# Mutating a minibinder against an F5/8 type C domain-containing protein

The target was an F5/8 type C domain-containing protein from Actinomycetes.

Target sequence: MRQSQSAVIERGFELDGAHATEPFEVAWAAEARWFIHFLTEAPGSRVAFQSQVSPDGINWIDHESSEPLESEAVGLLSIPVANFGHWLRLRATQISGDDRPLVRIYLQLKE

Starting binder sequence: DPDFERLLGAILAGGAEMIAPNFQRAYNTMRRNLDQTRDPEERRKYLDLIRRQGRFYRRQFEDFLAQ

In silico complex, binder last:
């Protein structure tokens, strides 16, 4: 049976402009999936989510094989990610709207 | 950092499976990177990352206990 892990990366933060999650060490995993849950919904606000990768947890670039997910700030979203290195994070950006949705982020990983 | 090491020990001893194994892997990776770095300014960047990661996992552990 392959090893797996589920983590709550952000228990709740108000998205105001932009936010990047803390680095998560993922070298042991073959695949990952972000879940984004808008705990306070903001229909009409649009947000974007971009996976980022790093060799050292300090220097970051956008994951070249993952397109940003753009969505309304409602409900539950899911983003699969593969072909990452040692460190993974998610960058959230408010595209439009004045609301500050409360956001929870999960990361689930499989060997 | 002695406080960081005590936190690591408490997490591992507490058996917080969702938190402790990942923290240990992250810590080992960061420590290995620090040990391979000789330039003092680059070493400072790794030490800062280690401290931030320690605080991040401490918050995760505290949140776990509050459930």

All structures and binding outcomes here were predicted by computation, and none was measured in an experiment.

## F56N and Y57I

The first variant paired F56N with Y57I in the binder's third helix and was predicted to bind worse than the starting design, which remained the baseline. F56 had rested against the target's I9, E22 and F24, and Y57 against F24. Asparagine kept only E22, isoleucine found no steady partner, and the binder shifted. Losing the rings probably left this partly hydrophobic patch poorly covered.

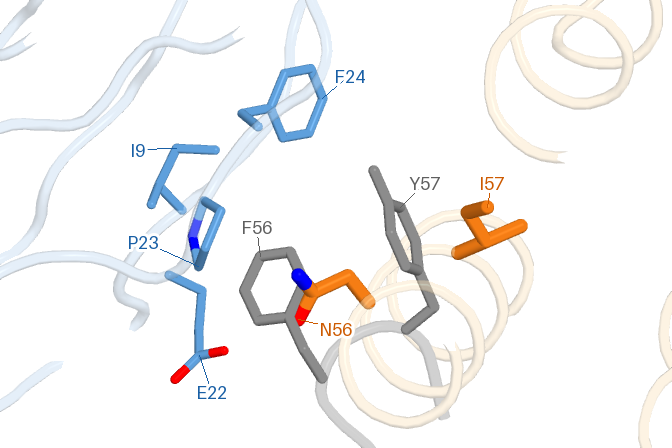
F56N and Y57I near the target's I9, E22, P23 and F24, with old side chains in gray, new ones in orange and target residues in blue. Each close-up shows one of several predicted models, with close polar atoms joined by dashes; the text follows the consensus of the predictions, so the two can differ.

## N22F and K45W

Together, N22F and K45W were strongly disfavored by the calculation. N22, in helix 2, had hydrogen-bonded to the target's Q5 and E25 backbone, while K45, in helix 3, lay against target I58. The variant could not be placed reliably, so neither bulky replacement could be singled out.

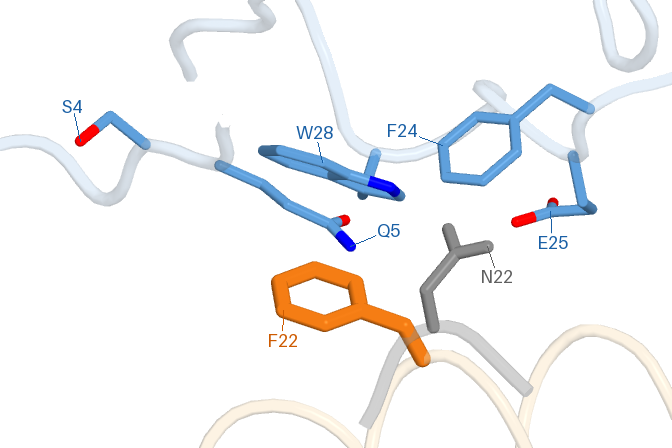
N22F beside the target's Q5, F24, E25 and W28.

## M30I

M30I, in helix 2, was predicted to bind better and became the baseline. Both side chains packed against the target's W87. Branched isoleucine is less flexible than methionine and may have offered the ring a firmer surface.

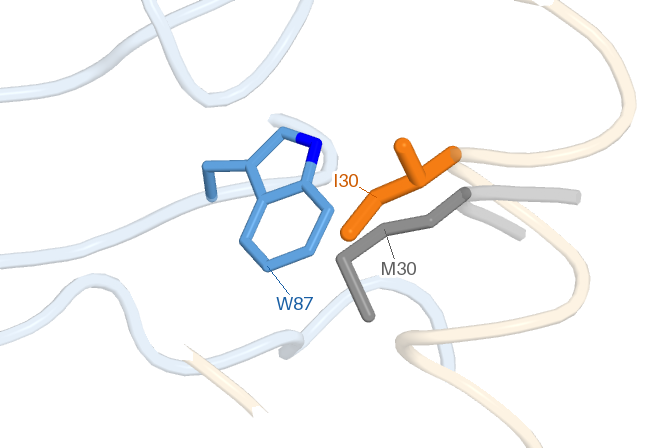
M30I next to the target's W87.

## Y46W and Q53F

Predicted binding fell sharply with Y46W and Q53F in helix 3. Y46 had leaned on the target's D56 and I58, and Q53 had hydrogen-bonded to the backbone of target P23. A phenylalanine side chain cannot form that bond, but without a dependable model of the complex, the cause stayed uncertain.

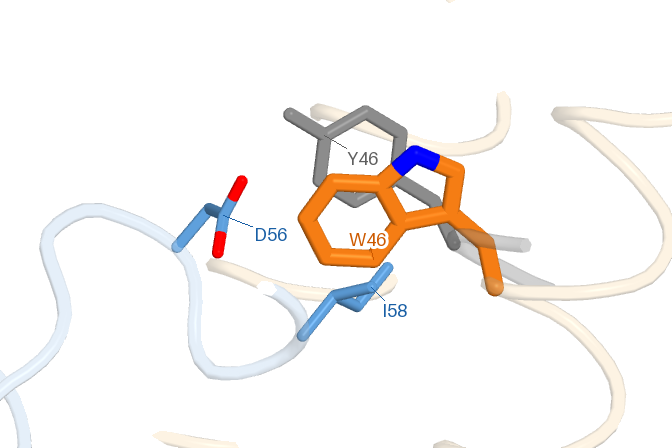
Y46W with the target's D56 and I58.

## R52M

The calculation disfavored R52M in helix 3. Arginine had formed a salt bridge with the target's E22, which neutral methionine only grazed. The lost charge pair was the likely cost.

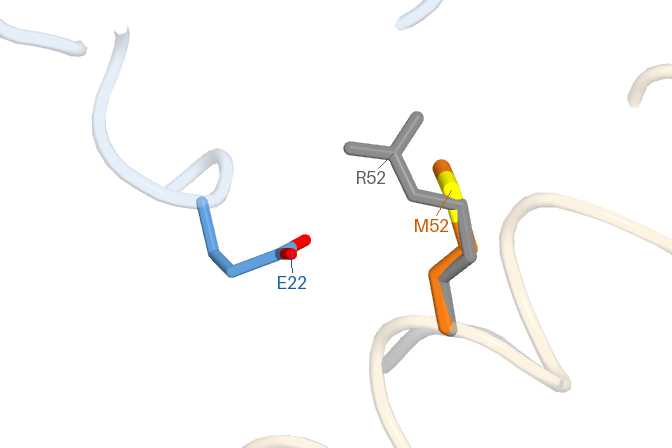
R52M near the target's E22.

## N22L

With N22L, the binder was predicted to bind better, and the mutation joined M30I in the baseline. Leucine gave up the hydrogen bond to target Q5 but packed against Q5, F24 and W28. A nonpolar side chain plausibly suited those two aromatic rings.

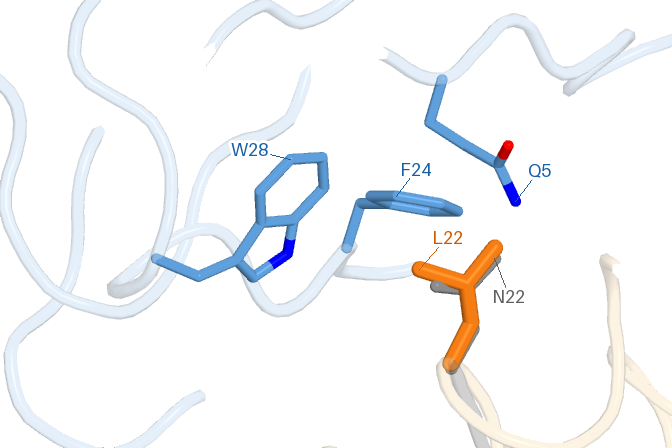
N22L among the target's Q5, F24 and W28.

## R52K

The R52K variant was predicted to bind far worse. Lysine kept the positive charge, yet it hardly reached the target's E22 and the salt bridge disappeared. Taken with R52M, this suggested that the pairing depended on arginine's reach and broad guanidinium group.

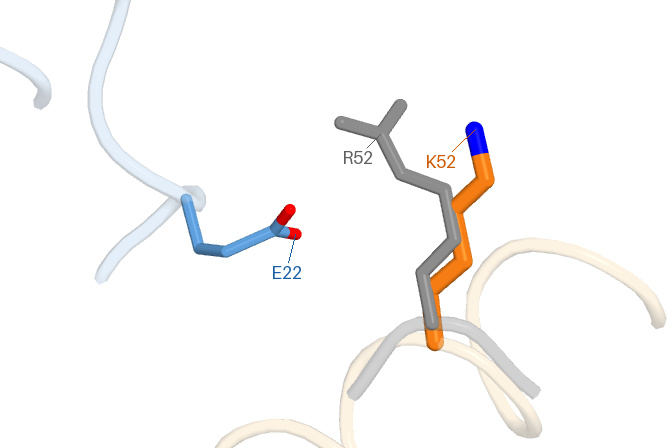
R52K beside the target's E22.

## M18N and L22F

Combining M18N and L22F in helix 2 weakened predicted binding. M18 had packed against the target's Q5 and made a backbone hydrogen bond to it, whereas the shorter asparagine merely brushed it. F22 kept leucine's partners. The visible loss was therefore at position 18, although either mutation could have contributed.

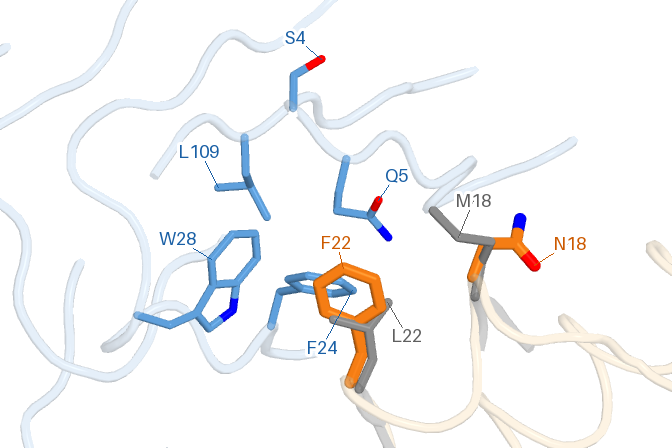
M18N and L22F around the target's Q5, F24 and W28.

## T29A

On its own, T29A in helix 2 was disfavored. Threonine had sat against the target's E25 and W87, and the smaller alanine scarcely met either. Contacts gained by the binder's A26 and Q60 apparently did not compensate in this baseline.

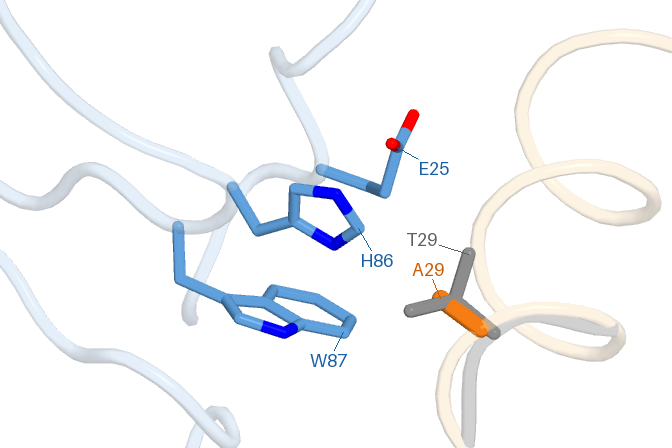
T29A with the target's E25, H86 and W87.

## L22N and K45R

A variant carrying L22N and K45R was predicted to bind worse. Asparagine recovered its hydrogen bond to target Q5 but lacked leucine's packing against F24 and W28, while R45 still lay on target I58. Undoing N22L could have explained the decline, leaving the effect of K45R unclear.

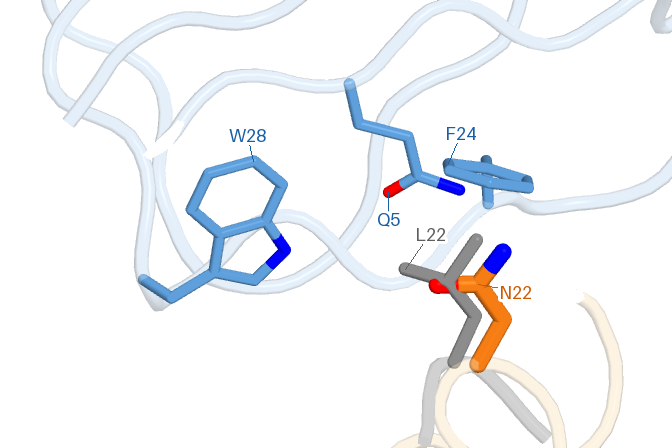
L22N near the target's Q5, F24 and W28.

## F4Y and L22N

The calculation favored F4Y with L22N, so the baseline now carried F4Y and M30I, with the original N22 restored. N22 hydrogen-bonded to target Q5 and touched F24, and the binder's T29 gained a hydrogen bond to target H86.

Only F4Y separated this variant from the earlier M30I baseline, which pointed to tyrosine as the source of the gain. Position 4, in helix 1, had no steady target contact with either ring, so direct contacts did not explain it.

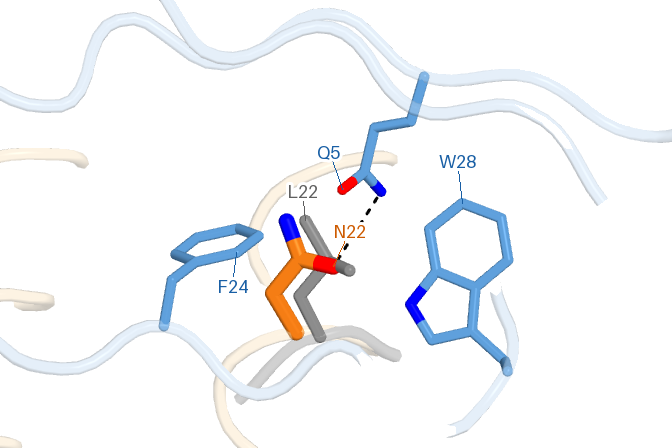
L22N alongside the target's Q5, F24 and W28.

## K45V

K45V made predicted binding much worse. Valine still touched the target's I58, although the binder's M18 lost its contact with target Q5. These small changes did not account for so large a drop. The missing charge or valine's poor fit in helices may have mattered.

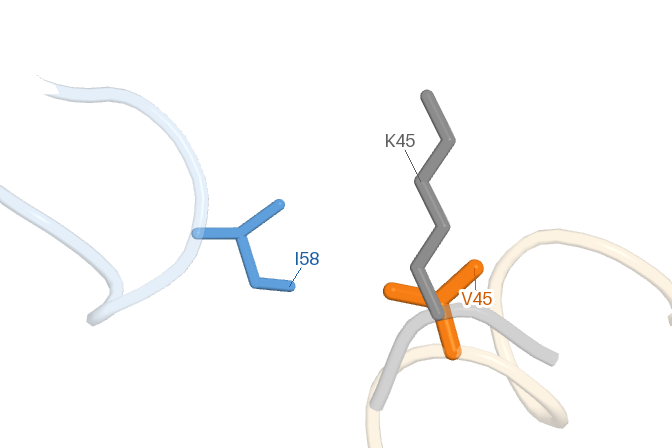
K45V next to the target's I58.

## N22F and D63Y

The pair N22F and D63Y was heavily disfavored. F22 lay against the target's Q5 and W28 but lacked asparagine's hydrogen bond and its contact with F24. In helix 3, Y63 stayed against target R11 and added V8. Elsewhere, the binder's T29 lost its hold on target H86. This variant alone could not separate the two effects.

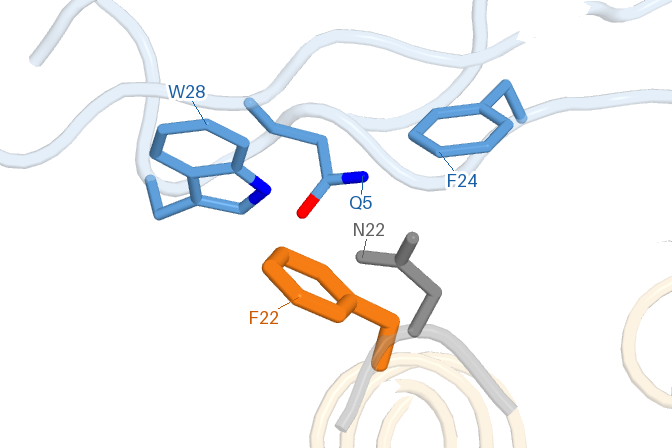
N22F among the target's Q5, F24 and W28.

## Y46N and R52Y

With Y46N and R52Y, the binder was predicted to bind far worse, and no trustworthy complex emerged. The mutations removed both the ring that had covered the target's D56 and I58 and the arginine that had paired with its E22. Either loss might have unsettled helix 3.

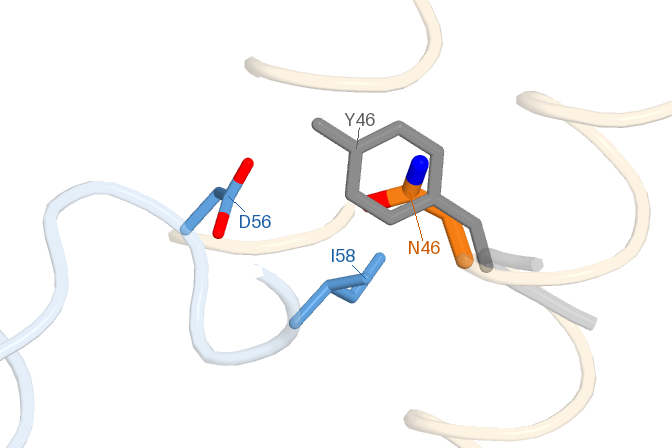
Y46N near the target's D56 and I58.

## D63Y

Tested alone, D63Y was strongly disfavored. Aspartate had touched only the target's R11, while tyrosine spread across V8, R11 and R104. However, it removed a negative charge beside those arginines, and the binder's M18, N22 and R25 each lost some packing. Charge seemed to matter more here than added surface.

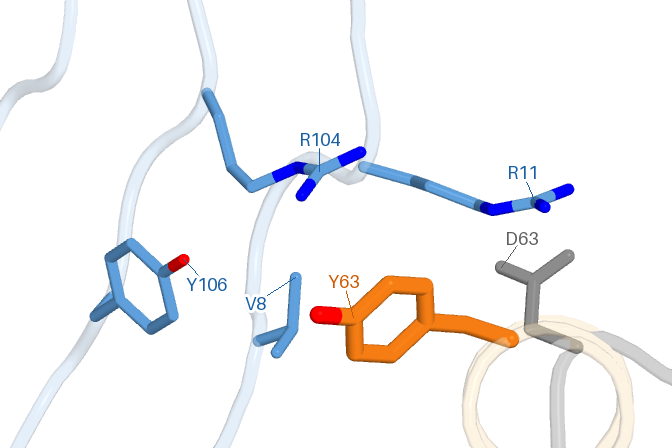
D63Y with the target's V8, R11, R104 and Y106.

## P21R and T29A

Predicted binding improved with P21R and T29A, and both entered the baseline. P21 had no steady partner, and arginine just skimmed the target's W28. A29 still touched target H86 but lost threonine's hydrogen bond to it and the contact with W87. The binder's Y57 regained target F24.

Replacing proline may have steadied helix 2. T29A had been disfavored alone, but in a different baseline, so the credit could not be firmly assigned.

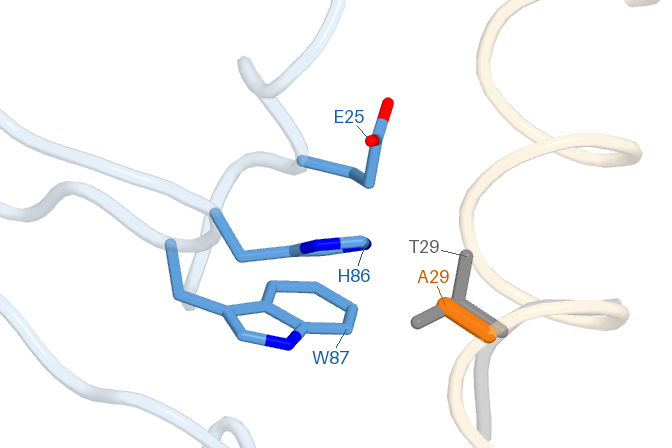
T29A beside the target's E25, H86 and W87.

## R21P and Q60Y

R21P combined with Q60Y was predicted to bind much worse. Proline gave up the faint contact with target W28. In helix 3, Y60 hydrogen-bonded to the backbone of target V8, as glutamine had, and added packing there. The contacts offered little explanation, though the returning proline or the bulkier ring may have introduced strain.

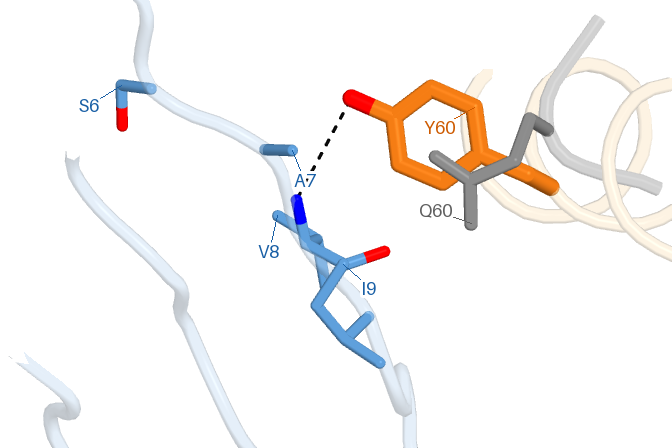
Q60Y near the target's S6, A7, V8 and I9.

## The final design: F4Y, P21R, T29A and M30I

The best design overall carried these four mutations. It was predicted to bind far better than the start, and its interface was modelled with confidence.

Final binder sequence: DPDYERLLGAILAGGAEMIARNFQRAYNAIRRNLDQTRDPEERRKYLDLIRRQGRFYRRQFEDFLAQ

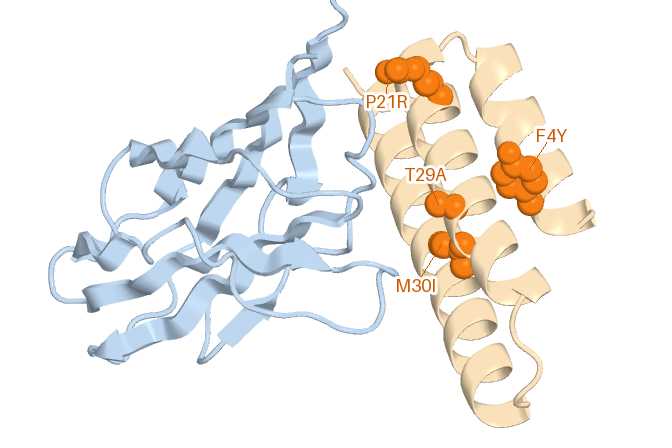
The final complex, with the target in pale blue, the binder in pale orange and side chains that differ from the start as orange spheres.

## What this target wants from a binder

The predictions favored an interface carried by helices 2 and 3. On helix 2, isoleucine at 30 suited the target's W87, M18 lay against its Q5, and R25 paired with its E25. Position 22, facing target Q5 and F24, accepted hydrogen-bonding asparagine or nonpolar leucine, with leucine ahead in the only direct comparison. Alanine at 29 was favored only alongside arginine at 21, and tyrosine at 4 helped without a steady contact.

On helix 3, the calculation favored keeping arginine at 52 for the target's E22, aspartate at 63 for its R11, and lysine at 45 beside its I58. The best design also retained aromatic Y46 over target D56 and I58, aromatic F56 and Y57 around target F24, and glutamines at 53 and 60 bonded to the target's backbone, although these five were tested only in paired mutations.

The predictions argued against replacing R52, even with lysine, and against valine at 45 or tyrosine at 63. Every variant that put a new aromatic side chain at the interface was disfavored, even when the ring touched more of the target.